# Side-chain swaps in a minibinder against an Actinomycetes DUF3291 protein

The site on this DUF3291 domain-containing protein from Actinomycetes posed a problem of mixed chemistry. Its helices and loops were crowded with arginines, whose charged tips need water or polar partners, yet among them lay alanines, valines and aromatic rings that are more comfortable buried. A binder had to accommodate both kinds of surface.

Target sequence: MDGFELAQVNVARLRAPLDDPAMRGFVDALEPVHRLAEASTGFVWRLATDGGHGVCVVDDADGPAFCNVSVWRDHPTLHAFVYRGDHGRLVRARARWFVATRQPSTALWWVRAGTRPTVGDALRRLQHLRDHGPEPRAFGVRRRFTPDGRPEHR

Starting minibinder, 74 residues: MDYEKQVEEFEEDYGYSVKFDEESRSFYLVKDGKTYDPDYSLSDYKDLSEEELLNLTANPILDYFVYFIEEEEK

Co-folded model of the target and the binder:
């Protein structure tokens, strides 16, 4: 725990551009969710974007993808934010705004305390998880690792 | 990744069976004869193909179930 913090990235492909009326509910939820994260026990940092909606967007042939990066003290604190409160409600309603995906959309990895991952760093971690499955370098919530690289049991 | 394999690994690792109710289009979990409702509905996914629905189970849905189970077992 001391000396390490848990980074996460989530990439979700949007059903429509953010300025489309169909995306209004998602866009309207962004600021409240950011405030909820920032007020949560164990929150360390989140990537702030320069866009009007505070969103990191990657454009490709299939349309834009939302990218969210944050750092947390440990998995239990991230879990509490993800599962409970208004964020949990958005996770359960995600079909309204995001396209289903066959590959992992979330990756976790440990960083030395004070590290602030870039979008590029985070996307490389997600790609590593997609290519290799869960490893200490990049993992998902179903098979986690400790900071020293040992498997973690729930 | 193969949907059926991911569900099998999840069920082995966590000890819950993943069930789907076609009428409500909702997933539920079963362990030791008890039913658990993680409140995860696919009713908003009415436009998805069967293959797309299966892929949801393999990735975001199974990850969400981990959070639900860990909360239930506190």
């Amino acid at each position: 725990m001391d000396g390490f913090e848990l980074a996460q990235v989530n990439v979700a492909r949007l059903r429509a551009p953010l300025d489309d009326p169909a995306m209004r509910g998602f866009v309207d939820a962004l600021e409240p969710v950011h405030r909820l994260a920032e007020a949560s026990t164990g929150f360390v940092w989140r990537l702030a974007t320069d866009g009007g909606h505070g969103v990191c967007v990657v454009d490709d042939a299939d349309g834009p993808a939302f990218c969210n990066v944050s750092v947390w003290r440990d998995h239990p604190t991230l879990h509490a934010f993800v599962y409970r409160g208004d964020h949990g409600r958005l996770v359960r309603a995600r079909a309204r705004w995001f396209v289903a995906t066959r590959q992992p959309s979330t990756a976790l990895w440990w960083v030395r305390a004070g590290t602030r991952p870039t979008v590029g760093d985070a996307l490389r971690r997600l790609q590593h998880l997609r290519d290799h499955g869960p490893e200490p370098r990049a993992f998902g919530v179903r098979r986690r690792f400790t900071p020293d690289g040992r498997p973690e049991h729930r | 990744m193969d949907y059926e394999k991911q569900v099998e690994e999840f069920e082995e690792d966590y000890g819950y069976s993943v069930k789907f109710d076609e009428e409500s289009r909702s997933f539920y979990l079963v362990k030791d004869g008890k039913t658990y409702d993680p409140d995860y509905s696919l009713s908003d996914y009415k436009d998805l193909s069967e293959e797309e629905l299966l892929n949801l189970t393999a990735n975001p849905i199974l990850d969400y179930f981990v959070y639900f189970i860990e909360e239930e077992e506190k």

At the start, the binder's first helix lay against target Arg142, Arg143 and Arg154, and a binder loop met target Arg92, Ala95 and Arg96. Its second helix ran across the site, from target Arg102 to Tyr83 and Arg144. All structures described here were predicted by computer, and all outcomes came from scoring their interfaces, with nothing measured.

Step 1. The swap T57W replaced a threonine in the binder's second helix that had no lasting contact with the target. The variant was superior to the start by the score and became the working design. Trp57 rested against target Arg94, Ala95 and Ala100, while binder Asn55 lost its packing against target Arg102. The broad indole ring probably covered nonpolar surface that threonine was too short to reach.

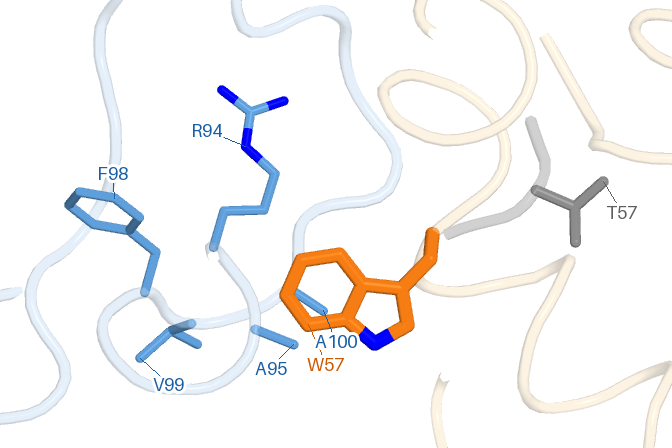
T57W near target Arg94, Ala95, Phe98, Val99 and Ala100, with the old binder laid onto the new pose, the old side chain gray, the new one orange and target residues blue. Throughout, dashed lines are the polar contacts of just the one model drawn; the text follows the consensus of the predictions, so the two can differ.

Step 2. In the first helix, F10S exchanged a phenylalanine that only grazed target Arg142. It was predicted to destabilize the complex greatly and was dropped. The variant could not be placed reliably on the target. So faint a contact hardly explained the loss, and the ring may instead have supported the binder's own fold.

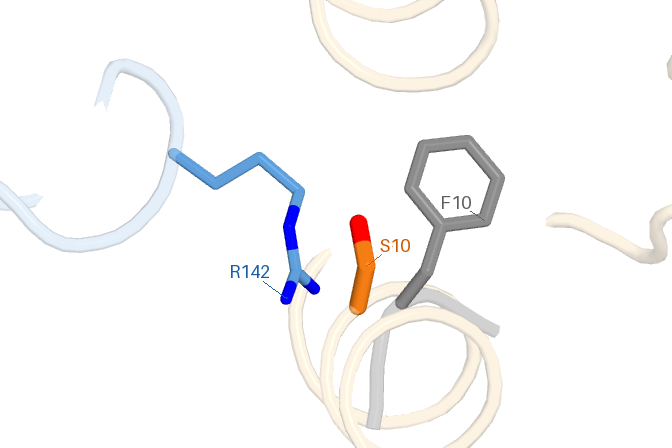
F10S beside target Arg142.

Step 3. Binder Asn59 hydrogen-bonded to target Arg142 and to the backbone of Arg102 and Gln103, and it lay against Pro104. The swap N59I proved far inferior by the score, leaving the working design as it was. No trustworthy bound arrangement emerged. Isoleucine is similar in size to asparagine, but its side chain cannot form hydrogen bonds, so it likely left polar groups on the target loop without a partner.

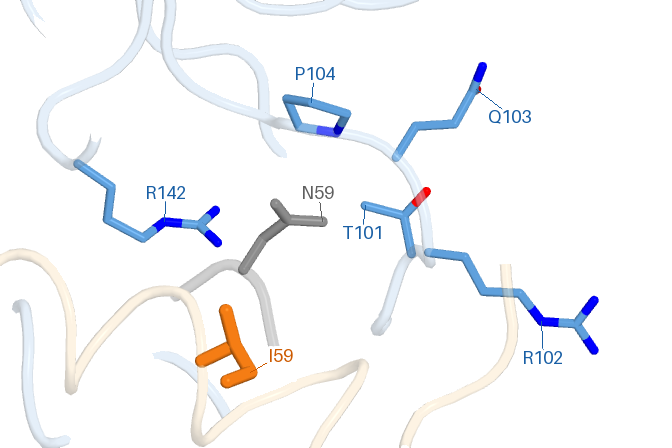
N59I, with the variant laid onto the earlier design's pose, near target Thr101, Arg102, Gln103, Pro104 and Arg142.

Step 4. L53I moved the branch point of a second-helix side chain that did not consistently touch the target. The swap was predicted to stabilize the complex and joined T57W in the working design. Ile53 made no persistent contact either, so the gain had no direct explanation at the interface. A change in the binder's internal packing was one possibility.

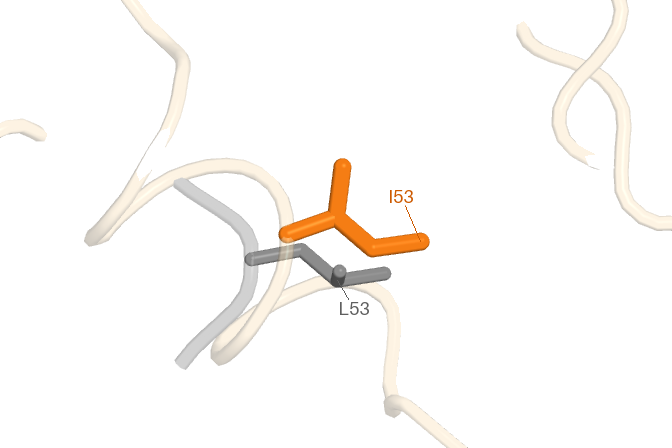
L53I, with no target residue close enough to be drawn.

Step 5. E9D shortened a first-helix glutamate that formed a salt bridge with target Arg143. By the score the variant was about level with the working design, and it was not adopted. Asp9 kept the negative charge but only brushed Arg143. The bridge apparently contributed little, as is common for ion pairs exposed to water.

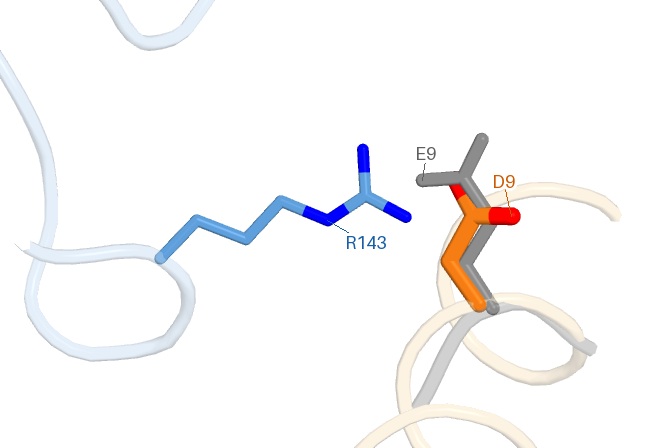
E9D beside target Arg143.

Step 6. Binder Leu56 sat against target Ala100, and L56F put an aromatic ring in its place. The result was inferior by the score and was set aside. Phe56 met the same alanine and gained no other partner. The contacts did not account for the difference, though the flat, rigid ring may have fitted this spot less well than leucine.

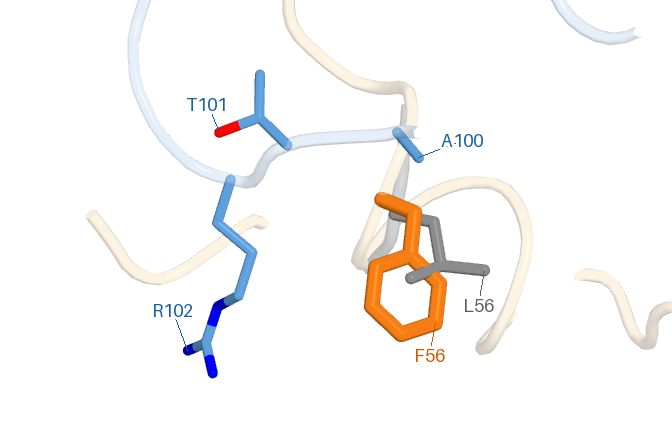
L56F near target Ala100, Thr101 and Arg102.

Step 7. Y14L replaced a first-helix tyrosine that leaned on target Arg142 and Arg154 and hydrogen-bonded to the Arg142 backbone. This swap was predicted to destabilize the complex, so the tyrosine stayed. Leu14 retained only the contact with Arg154. Tyrosine probably suited the position because its ring could lie along the arginines while its hydroxyl reached the target's main chain.

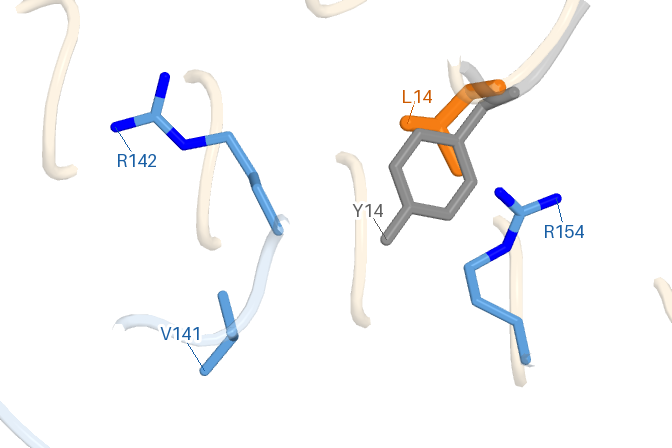
Y14L near target Val141, Arg142 and Arg154.

Step 8. W57T put threonine back where the binder's tryptophan now touched target Arg94, Ala95, Val99 and Ala100. The variant was far inferior by the score, and Trp57 was retained. Thr57 again found no regular partner, and a new contact between binder Tyr64 and target Val91 did not compensate. Together with step 1, this suggested that covering the patch mattered whether binder position 53 held leucine or isoleucine.

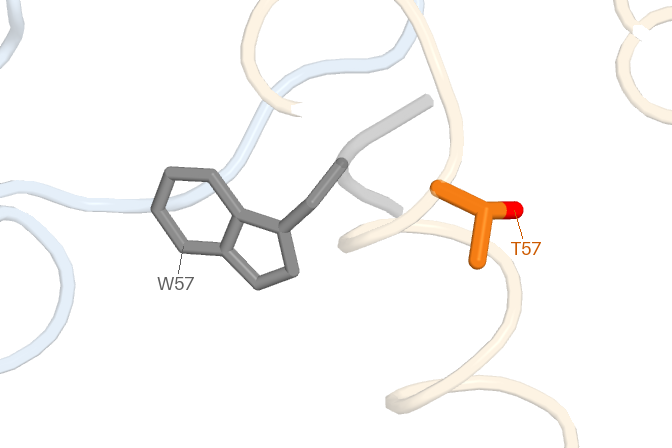
W57T, with the old binder laid onto the new pose and no target residue close enough to be drawn.

Step 9. E9D and F68Q were made together. Binder Glu9 had paired with target Arg143, and binder Phe68 had rested on target Tyr83. The pair was predicted to destabilize the complex and was discarded. Neither new side chain held a target contact, although binder Asn55 gained a hydrogen bond to target Arg102. Since E9D alone had made little difference, the likelier cause was F68Q, which gave up the packing between aromatic rings.

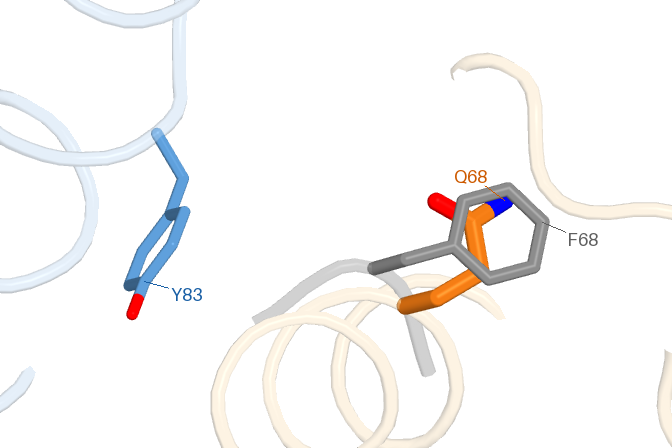
F68Q beside target Tyr83.

Step 10. A58Y and N59E altered neighbors in the second helix. Ala58 had no stable target contact, whereas Asn59 hydrogen-bonded to target Arg142 and the backbone of Arg102 and Gln103. The score was essentially unchanged, and neither swap was carried forward. Tyr58 skimmed target Arg102, Gln103 and Arg142. Glu59 lay against target Pro104 and Ser105, hydrogen-bonding to Ser105 and to the backbone of Ser105 and Thr106. Elsewhere, binder Asp39 and Tyr64 lost hydrogen bonds to target Arg92, and binder Tyr67 left target Val82. Gains and losses may have cancelled. Unlike isoleucine, glutamate could still bond to the target loop, though its effect was not separated from that of Tyr58.

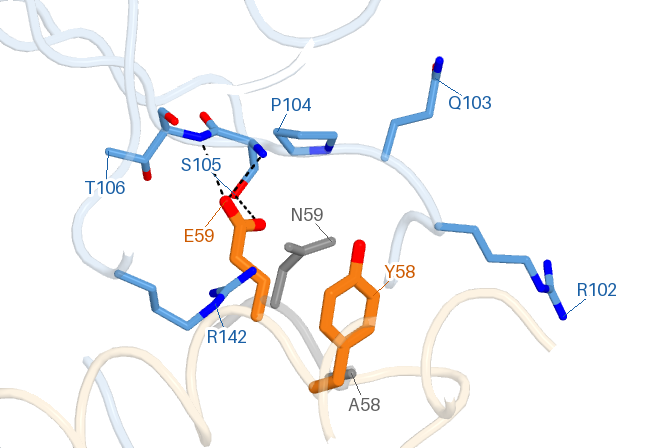
N59E and A58Y near target Arg102, Gln103, Pro104, Ser105, Thr106 and Arg142.

Step 11. L62M and E70M replaced a leucine lying on target Arg142 and a glutamate salt-bridged to target Arg144. A large destabilization was predicted, and the working design stood. Met62 kept the Arg142 contact, while Met70 settled against target His75 and His79. Binder Asn55 gained a hydrogen bond to target Arg102, and binder Gln6 lost its bond to target Arg142. Removing an acid from this arginine-rich region was a plausible cause, but neither swap was tested alone.

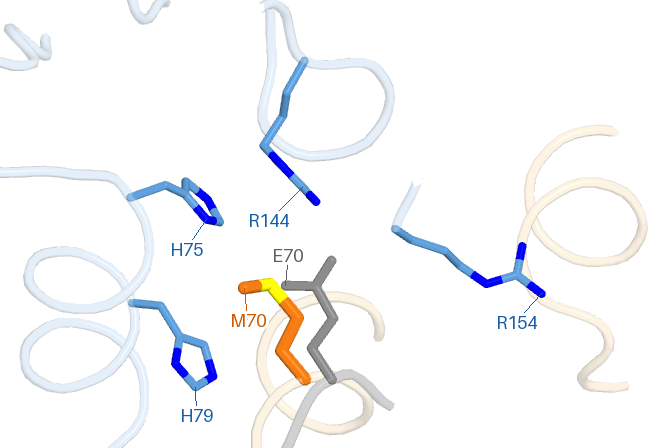
E70M near target His75, His79, Arg144 and Arg154.

Step 12. F68M substituted a flexible chain for the binder ring that contacted target Tyr83. By the score this was far inferior, and it was not kept. Met68 made no sustained target contact. Binder Asp39 also lost its backbone hydrogen bond with target Arg92, and binder Tyr64 lost both its hydrogen bond and its packing there. Neither glutamine nor methionine had held Tyr83, which suggested that the ring's shape mattered beyond its hydrophobicity and perhaps steadied nearby contacts.

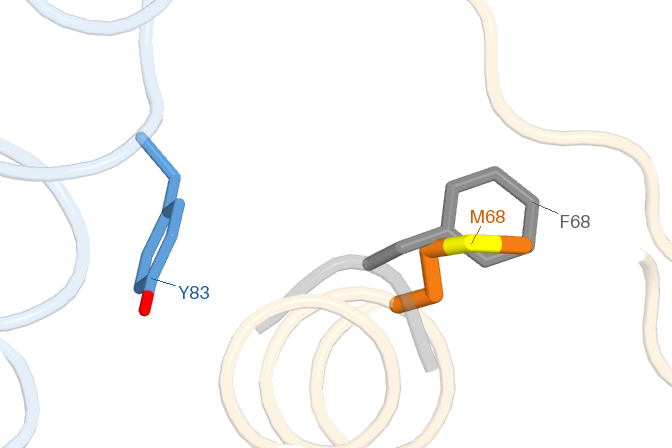
F68M beside target Tyr83.

Step 13. N55Q lengthened a binder amide that was in marginal contact with target Arg102. Predicted stability hardly moved, so Asn55 remained. Gln55 touched the arginine just as lightly, implying that extra reach alone offered little here.

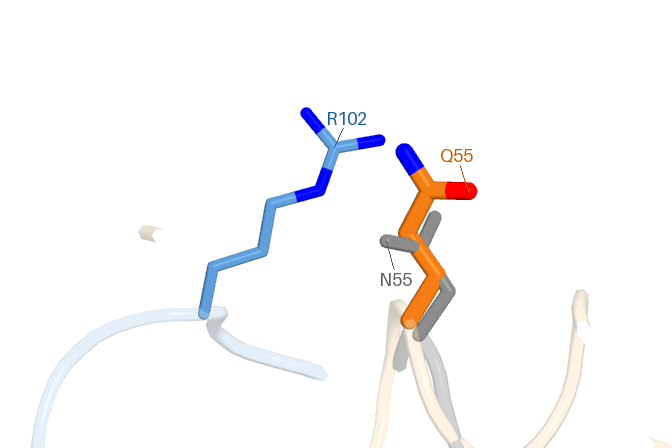
N55Q beside target Arg102.

Step 14. N55D and P60E changed the same asparagine, still grazing target Arg102, and a second-helix proline that lay against target Arg94. Together they were predicted to stabilize the complex, and both entered the working design. Asp55 formed a salt bridge with Arg102, while Glu60 kept the Arg94 contact and hydrogen-bonded to target Ser105. Binder Asn59 gained packing against target Gln103 but lost its bond to the Arg102 backbone. The added acids probably complemented the positive surface, and replacing proline may have eased the helix. The share owed to each swap was unresolved.

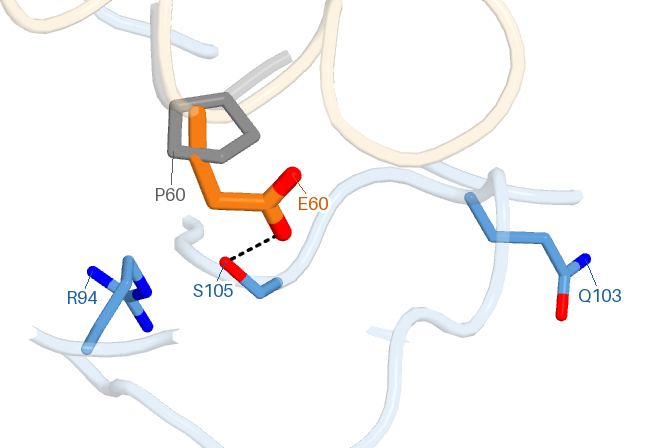
P60E near target Arg94, Gln103 and Ser105.

Step 15. L42A trimmed a leucine in the binder's loop that had no regular contact with the target. The variant came out superior by the score and became the working design. Ala42 did not engage the target either, leaving the gain unexplained by contacts. The smaller side chain may have let the loop settle more favorably.

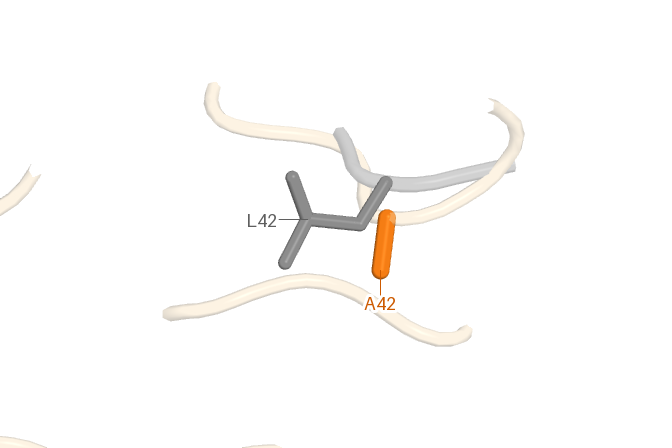
L42A, with no target residue near enough to be drawn.

Step 16. D63W and Y64Q changed the middle of the second helix. Asp63 had touched target Val141 and formed a salt bridge with Arg142. Tyr64 had nestled against target Tyr83, Val91 and Arg92, hydrogen-bonding to the last. The combination was predicted to destabilize the complex severely and was rejected. Its placement on the target was too uncertain to assign contacts. Lost charge pairing, added bulk and lost aromatic packing could each have contributed.

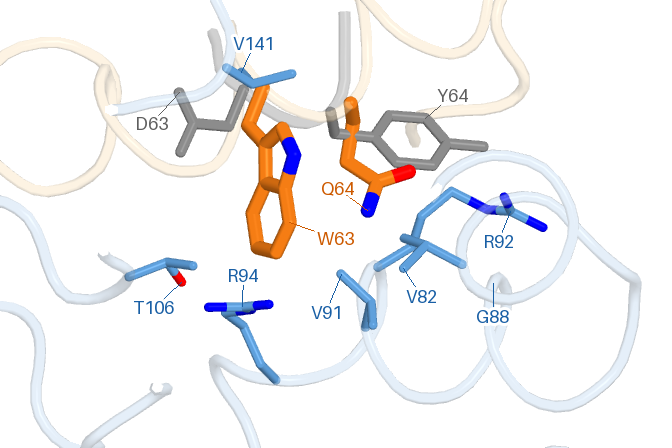
Y64Q and D63W near target Val82, Gly88, Val91, Arg92, Arg94, Thr106 and Val141.

The best design overall was the one from step 15, carrying L42A, L53I, N55D, T57W and P60E. It was far superior to the start by the score, and its interface was predicted with confidence.

Final sequence: MDYEKQVEEFEEDYGYSVKFDEESRSFYLVKDGKTYDPDYSASDYKDLSEEEILDLWANEILDYFVYFIEEEEK

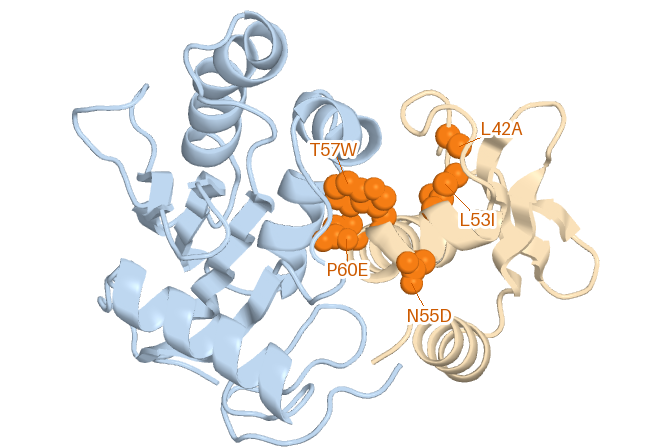
The whole final complex, with the target pale blue, the binder pale orange and the side chains that differ from the start as orange spheres.

Against this target, the predictions favored aromatic side chains on the nonpolar patches and acids facing the arginines. The clearest evidence was for binder Trp57 over the target stretch from Arg94 to Ala100, Phe68 against target Tyr83, and Tyr14 at target Arg142 and Arg154. Binder position 59 appeared to need a polar side chain able to bond to the target's loop backbone, and position 56 did better with leucine than with phenylalanine.

Acids at binder positions 55, 60, 63 and 70, along with Tyr64, were also favored, though only on the evidence of paired swaps. Binder Asp13, Asp39, Asp44, Val66 and Tyr67 contributed salt bridges or packing in the model but were never varied. The predictions argued against replacing the tested interface rings with nonaromatic side chains or making position 59 hydrophobic. They also favored Phe10, Ala42 and Ile53 in the binder, so a position with little or no target contact could not be assumed free to change.